Nanobody edits at the interface with gluconokinase

The target was gluconokinase, the enzyme that phosphorylates gluconate. The site combined helical surfaces with neighboring loops and offered both nonpolar and charged side chains. All structures and effects reported here were computed, and remain plausible predictions that no experiment has checked.

Target sequence: MIVVLMGVSGSGKSTIGKILAEQLEWTFVEADDYHPPANVEKMRRGQPLTDEDRRPWLRELRDRIDAACARGENVVLACSALKHAYQDYLERNEPECVQYVYLHGSEELIRQRLAARKGHFMNPTLLHSQFEALEPPADAIRVDIAPAPEVIAAEVKKKLGL

Starting nanobody: QVQLVESGGGLVQAGGSLRLSCAASGYTDSIAVMGWFRQAPGKEREGVAAMSLRSGYTLYADSVKGRFTISRDKGKNTVYLQMDSLKPEDTATYYCAALVPLSESFYAYHWGQGTQVTVSS

Computed backbone of the complex, before any changes:
């Protein structure tokens, strides 16, 4: 089973994902680790990725999902898969194996958390465009992020029937 | 690469006005947010105002709300900070900043050289 934690920047995908994976004794996977070397170098130079640059990244992620599903490996994947097109691509071969969990918080709550971090003043301004771009799957399990991370992980487990 | 050039700083009497400008060049289509920070002597750099270049959404520090206005030229990556009802505590070096998304998870900050604003009592 692949559990994909999704949400906007500051929703806690990696923090919650690590807690959840540790509690379940599952593999934790960070989607950003799957960028090919060309993407890593481009970002190191301060250059934005294009849609073409994302295609091999999404392919590597889908190959990882497909391999895990084929061997019965259980995975918590942290991924900012904001668009339906990315979600559809990632689960295309194994839709019954992939379950999306939307880490939901109000824009104001997430803005407050981002603003409390030193040096992040402009990140709350970017947040608005992320909410406008966000396309959660209709069948996504929705979990509120207002509680402490351990409480959020417990709610995810409960809603997944784990 | 993104480059930022500020202008418009200077000396002004309390209650006066100044308009700062910041022109961006380089990979300007990649800039998601432009904004202004300031740093007074002996203090940490603090955010003042920010604007999403796509949506026009704006954010202000509480200390400047109602007095400062961030705006932009349509079709250009130039942002302005209109500073009205200036107070001596607004005295600082003002920095333009640009936030560039590199991916869904990674961002780059770009900074200008700063322009001095001095408000005399």
């Amino acid at each position: 089973m692949i559990v994909v934690l999704m949400g906007v920047s500051g929703s806690g995908k990696s923090t919650i994902g690590k807690i959840l994976a540790e509690q379940l004794e599952w593999t934790f996977v960070e989607a950003d680790d799957y960028h090919p070397p060309a993407n890593v170098e481009k970002m190191r130079r301060g250059q934005p990725l294009t849609d073409e640059d994302r295609r091999p990244w999404l392919r590597e992620l889908r190959d990882r999902i497909d391999a895990a599903c084929a061997r019965g490996e259980n995975v918590v994947l942290a991924c900012s898969a904001l668009k339906h097109a990315y979600q559809d691509y990632l689960e295309r071969n194994e839709p019954e194996c992939v379950q999306y969990v939307y880490l939901h918080g109000s824009e104001e709550l997430i803005r407050q958390r981002l603003a409390a971090r030193k040096g992040h003043f402009m990140n709350p301004t970017l947040l608005h465009s992320q909410f406008e771009a966000l396309e959660p799957p209709a069948d996504a399990i929705r979990v509120d992020i207002a509680p402490a991370p351990e409480v959020i992980a417990a709610e995810v487990k409960k809603k997944l029937g784990l | 690469q993104v480059q930022l050039v500020e202008s418009g700083g200077g000396l002004v009497q309390a209650g006066g006005s100044l308009r700062l400008s910041c022109a961006a060049s380089g990979y300007t289509d990649s800039i998601a947010v432009m904004g202004w920070f300031r740093q007074a002597p002996g203090k940490e750099r603090e955010g003042v105002a920010a604007m999403s270049l796509r949506s026009g959404y704006t954010l202000y520090a509480d200390s400047v709300k109602g007095r400062f206005t961030i705006s932009r030229d349509k079709g250009k990556n130039t942002v302005y900070l209109q500073m009205d009802s200036l107070k001596p505590e607004d005295t600082a070096t003002y920095y333009c900043a640009a936030l560039v998304p590199l991916s869904e998870s990674f961002y780059a900050y770009h900074w200008g050289q700063g322009t001095q604003v001095t408000v005399s009592s």

Numbering runs sequentially along each chain, not by an antibody scheme. Each round edited the template, the best design so far. Edited positions are always the binder's, and the residues they touch are the target's.

Round 1. The edits were M to L at position 51, L to P at 102 and F to I at 106. M51 grazed target T125, and F106 lay against D32 and M43. L102, in CDR3, covered M43, G46, Q47 and P48 and made a backbone hydrogen bond with L49. Predicted affinity decreased sharply, and no reliable pose emerged. Proline lacks a backbone NH and restricts loop shape, which may have disturbed the pairing with L49.

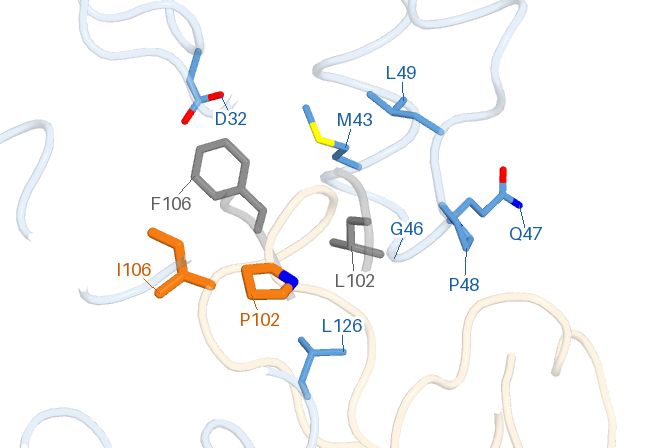
L to P at 102 and F to I at 106 near target D32, M43 and L49, with old side chains gray, new ones orange and target residues blue. In every panel, a dashed line is a polar contact in that particular model; the description keeps to bonds found in a majority of the models.

Round 2. This round changed L to I at position 99, S to I at 103 and F to Y at 106. In the template these CDR3 residues touched, respectively, target M122, N123 and L126; L49; and D32 and M43. The edits were predicted to destabilize the complex, and the binder's placement became uncertain. Isoleucine branches close to the backbone and may have crowded the loop.

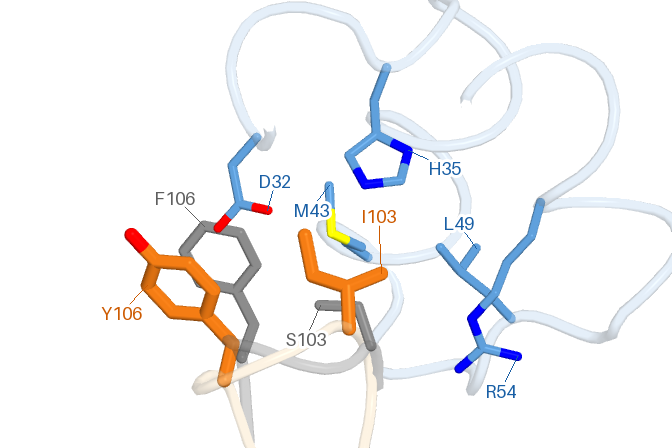
S to I at 103 and F to Y at 106, with target D32, M43 and L49.

Round 3. The edits were L to T at position 102, E to Y at 104 and S to R at 105. Beside L102 and its loop contacts, E104 formed a salt bridge with target R54, and S105 hydrogen-bonded to D32. A large decrease in predicted affinity followed, without a dependable pose. Tyrosine cannot supply the salt bridge, and arginine, though opposite in charge to D32, may have been too long.

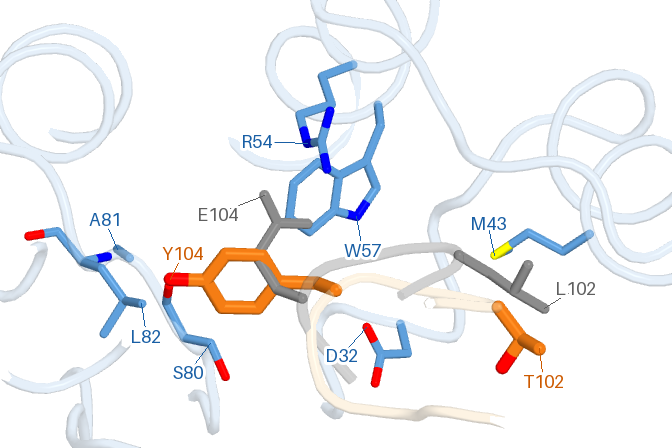
E to Y at 104 and L to T at 102, with target D32, M43 and R54.

Round 4. Here the edits were L to A at position 59, L to W at 102 and Y to I at 107. L59, in CDR2, rested on target F121 and P124, and L102 on the loop around P48. Y107 touched L126 and hydrogen-bonded to Q130. Predicted affinity decreased, leaving the interface unresolved. Reduced nonpolar cover at 59, excess bulk at 102 or the missing hydroxyl at 107 could each have contributed.

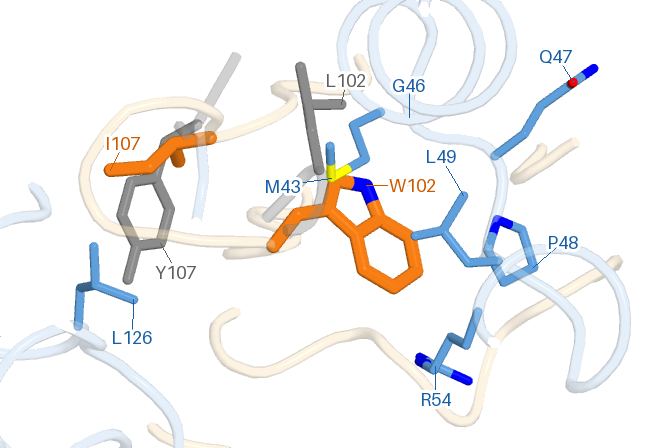
L to W at 102 and Y to I at 107, with target M43, P48 and L126.

Round 5. The edits were G to K at position 35, which lay just within reach of target M122, and L to P at 59, which contacted F121 and P124. The pair was predicted to destabilize the complex severely, and no clear binding mode remained. Both positions normally lie in β-strands, so a long charged side chain or a proline may have distorted the binding face.

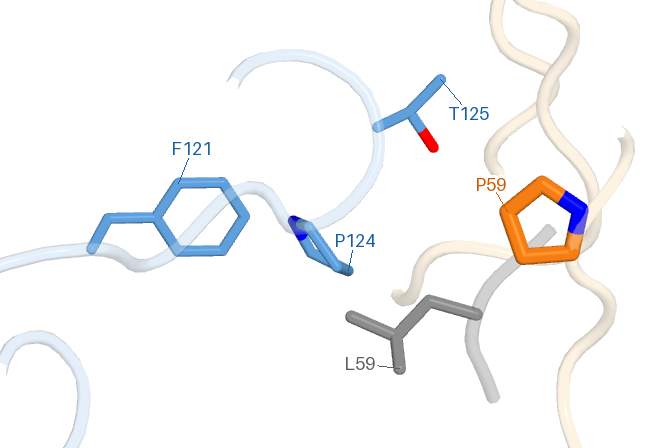
L to P at 59, with target F121, P124 and T125.

Round 6. This variant combined L to A at position 102, F to Y at 106 and Y to N at 109. L102 and F106 shared target M43, while Y109 leaned on M122. Predicted affinity decreased, and the model gave no trustworthy arrangement. Alanine and asparagine probably offered too little nonpolar surface to these methionines.

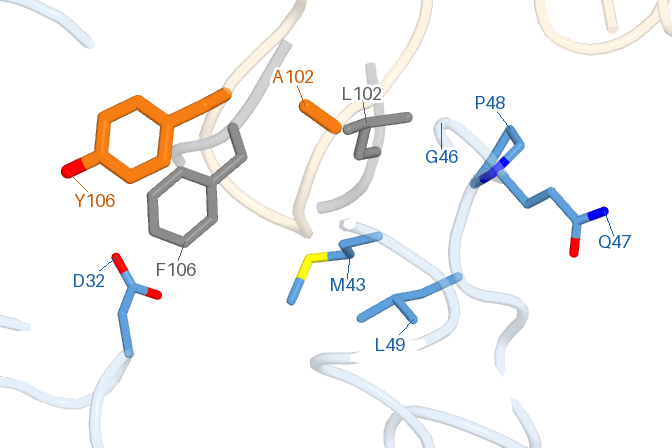
L to A at 102 and F to Y at 106, with target D32, M43 and P48.

Round 7. The edits were Y to F at position 27, V to Y at 33 and S to P at 52. Y27 touched target Q47, V33 nestled against M122, T125 and L126, and S52 skimmed T125. Together they were predicted to destabilize the complex, whose geometry became uncertain. Tyrosine may have overfilled the space at 33, or proline may have bent CDR2.

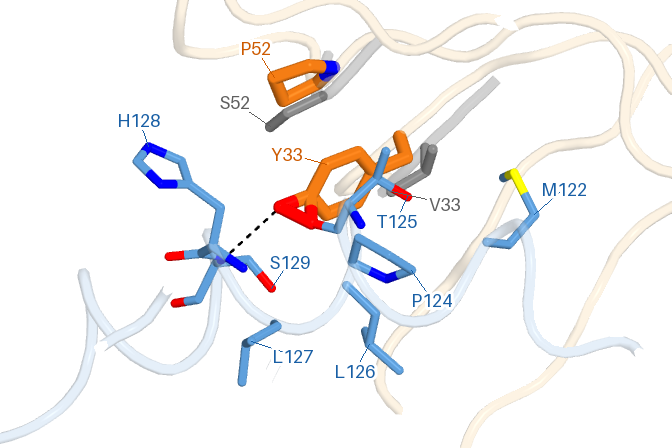
V to Y at 33 and S to P at 52, with target M122, T125 and L126.

Round 8. This round changed S to R at position 30, V to K at 100 and L to A at 102. All three original residues contacted target P48. Predicted affinity decreased steeply, with no credible pose. Long cationic side chains and a shortened nonpolar one were probably poor partners for that proline ring.

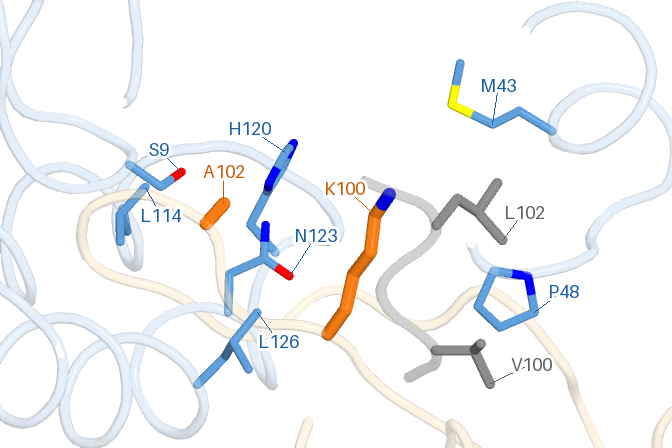
L to A at 102 and V to K at 100, with target M43, P48 and L126.

Round 9. The edits were V to Y at position 33, in CDR1, and Y to F at 109. Both original residues met target M122, and V33 also reached T125 and L126. The result was a decrease in predicted affinity and an undefined interface. Since the edit at 109 removed only a hydroxyl, crowding at 33 was the likelier cause, consistent with round 7.

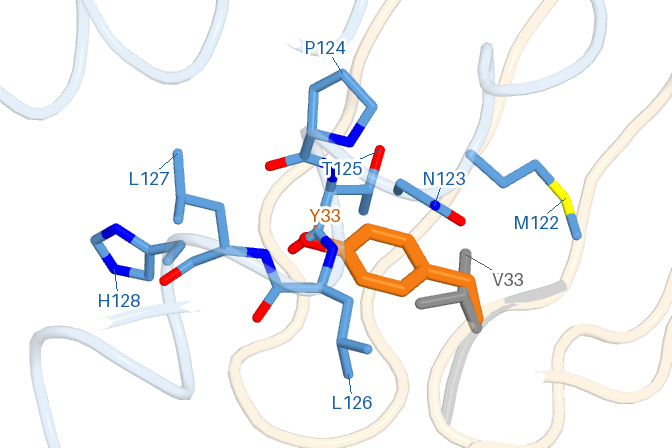
V to Y at 33, with target M122, T125 and L126.

Round 10. The edits were L to Y at position 59, next to target F121 and P124, and S to Y at 105, the hydrogen-bond partner of D32. They were predicted to destabilize the complex, and the binder could not be placed reliably. Tyrosine retains a hydroxyl but holds it much farther out than serine does, probably too far for the same bond.

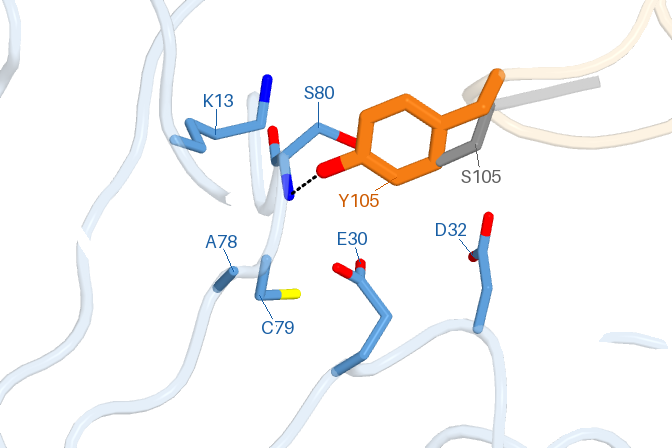
S to Y at 105, with target K13, D32 and S80.

Round 11. In CDR2, the edits were S to I at position 52 and Y to W at 57. S52 brushed target T125, while Y57 touched T125 and hydrogen-bonded to R111. Predicted affinity was essentially unchanged. I52 met T125, H128 and S129, and W57 met T125 and H128. These gains were perhaps offset by losing the R111 bond and the contacts of binder V33, A97 and F106 with target L126, M122 and D32, respectively. The starting design remained the template.

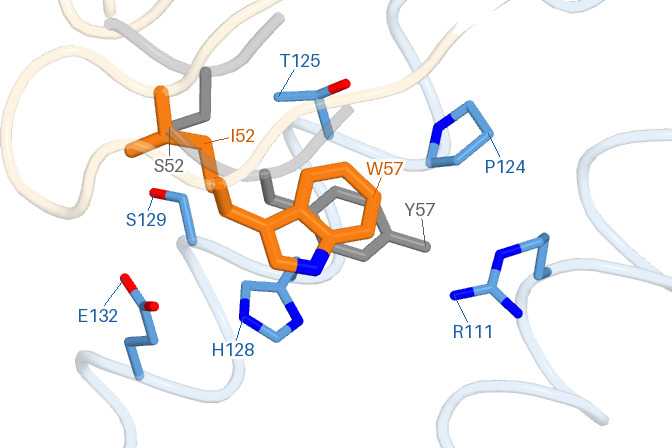
Y to W at 57 and S to I at 52, with target R111, T125 and H128.

Round 12. The edits were L to I at position 99, which contacted target M122, N123 and L126, and V to G at 100, which contacted P48. Predicted affinity decreased, and no convincing pose was found. Glycine may have uncovered P48 and loosened CDR3, while isoleucine may not have matched leucine's shape.

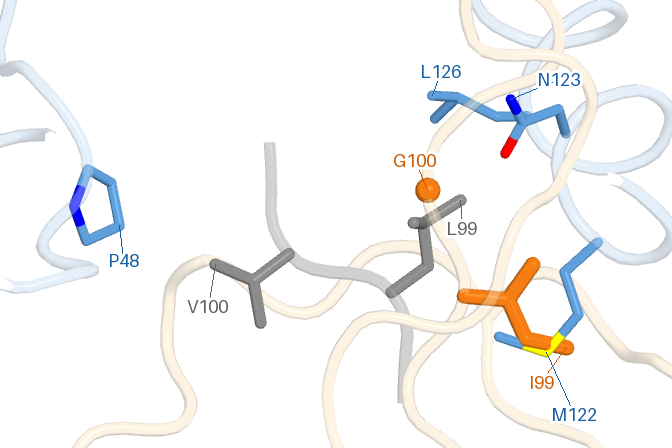
L to I at 99 and V to G at 100, with target P48, M122 and L126.

Round 13. This variant carried L to A at position 99, F to R at 106 and Y to G at 107. L99 and Y107 flanked target L126, Y107 also bonded to Q130, and F106 touched D32 and M43. The combination was predicted to destabilize the complex, leaving its contacts indeterminate. Trimming both side chains around L126 probably removed useful hydrophobic packing.

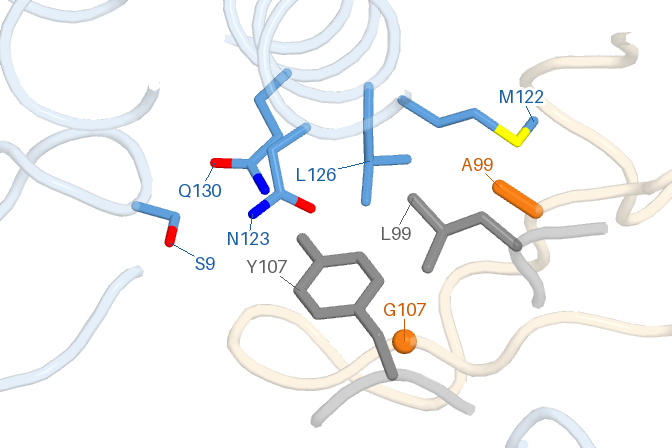
L to A at 99 and Y to G at 107, with target M122, L126 and Q130.

Round 14. The edits were A to V at position 32 and S to A at 52, which lightly touched target L126 and T125, respectively. Predicted affinity increased, and this design became the template. V32 now also grazed S129, and A52 grazed H128. Binder S55 gained a hydrogen bond to target E132 and binder Y109 reached H120, while Y57 and F106 stopped packing against target R111 and M43. With the edited residues still barely engaged, the benefit may have come from a small reseating on the helix.

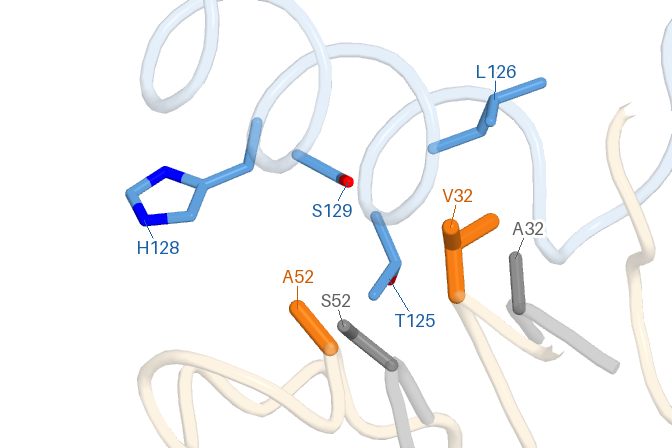
S to A at 52 and A to V at 32, with target T125, L126, H128 and S129.

Round 15. The edits were P to Q at position 101, F to H at 106 and Y to F at 109. P101 skimmed target P48, F106 rested on D32, and Y109 lay against H120 and M122. These edits were predicted to stabilize the complex substantially, and all were carried into the template. H106 met M43 in place of D32, while Q101 and F109 kept the earlier partners. Such modest contact changes did not explain the gain, and no single edit could be credited.

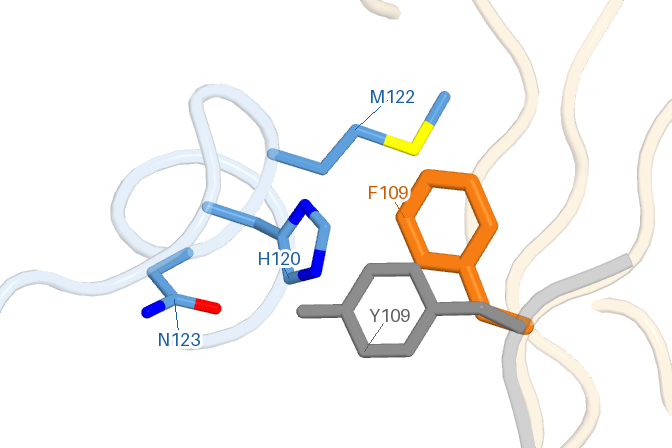
Y to F at 109, with target H120, M122 and N123.

Round 16. This round changed Y to T at position 57, L to M at 102 and F to T at 109. Y57 now covered target T125 and H128, L102 held the loop from M43 to L49, and F109 covered H120 and M122. Predicted affinity decreased greatly. M102 preserved leucine's contacts, and T57 hydrogen-bonded to H128 but left T125. T109 scarcely reached M122, and binder A50 also lost target T125. Removing the aromatic rings was the likelier cause.

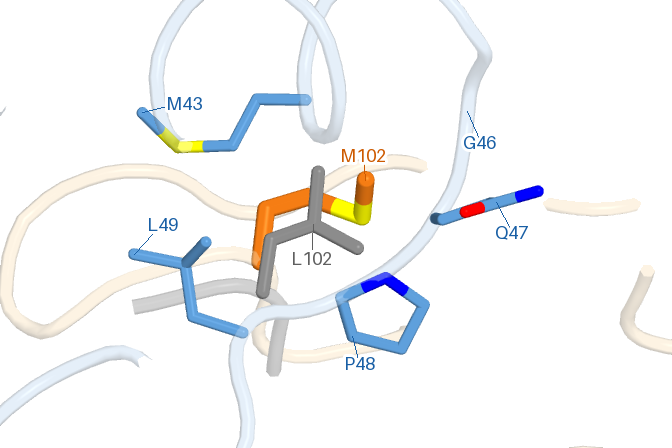
L to M at 102, with target M43, G46, Q47, P48 and L49.

Round 17. The edits were S to D at position 105, which hydrogen-bonded to target D32, and Y to D at 107, which touched L126 and bonded to Q130. Strong destabilization of the complex was predicted. D105 bonded to S80 but sat close to the negatively charged D32, and D107 only grazed L126. Charge repulsion and lost packing probably outweighed a new hydrogen bond from binder H106 to target D32.

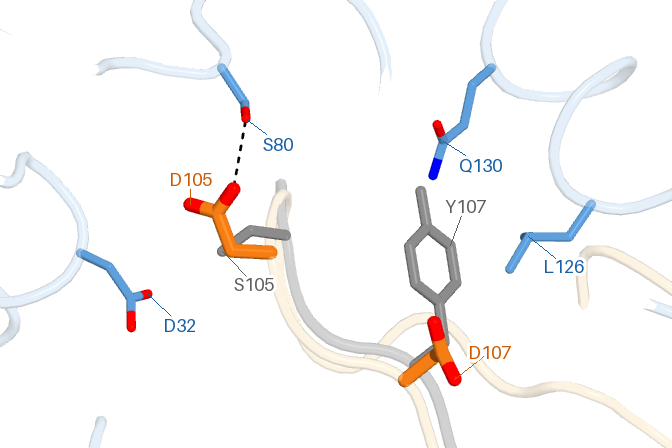
S to D at 105 and Y to D at 107, with target D32, S80, L126 and Q130.

Round 18. The edits were A to I at position 50, which touched target F121 and T125, and S to K at 55, which hydrogen-bonded to E132. Predicted affinity decreased markedly. I50 reached M122 as well, but binder L99 lost that contact. K55 lay against E132 without a hydrogen bond or salt bridge. The larger side chains may have displaced better-fitting interactions.

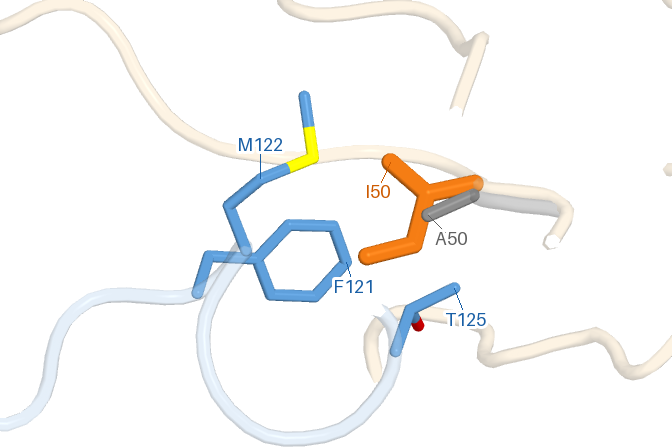
A to I at 50, with target F121, M122 and T125.

The best design was that of round 15, carrying V32, A52, Q101, H106 and F109. Its predicted affinity was far above that of the start, although its modelled interface was only moderately certain.

Final nanobody: QVQLVESGGGLVQAGGSLRLSCAASGYTDSIVVMGWFRQAPGKEREGVAAMALRSGYTLYADSVKGRFTISRDKGKNTVYLQMDSLKPEDTATYYCAALVQLSESHYAFHWGQGTQVTVSS

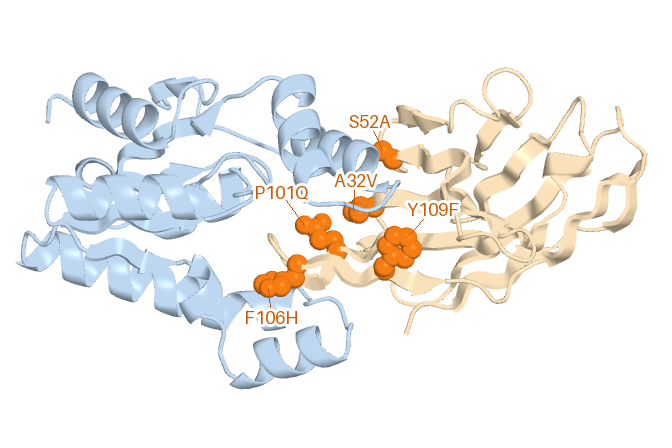
The final complex, with the target pale blue, the binder pale orange and side chains that differ from the start as orange spheres.

The predictions favored close nonpolar cover of two target patches, though edits always came in groups, so single-position preferences remain inferences. Around target F121, M122, T125 and L126, they favored compact side chains at binder positions 33 and 50, leucines at 59 and 99, and aromatic rings at 57 and 109, beside framework F37. On the target loop around P48, they favored binder V100 and L102, with the backbone of 102 paired to target L49. Binder H106 met target M43 nearby.

The favored polar contacts joined binder E104 to target R54, S105 to D32, Y107 to Q130 and S55 to E132. Modest edits at the lightly engaged positions 32, 52 and 101 accompanied the predicted gains. The predictions argued against bulk at 33 or 105, negative charge beside target D32, prolines at 52, 59 or 102, and shrinking the side chains that cover the two patches.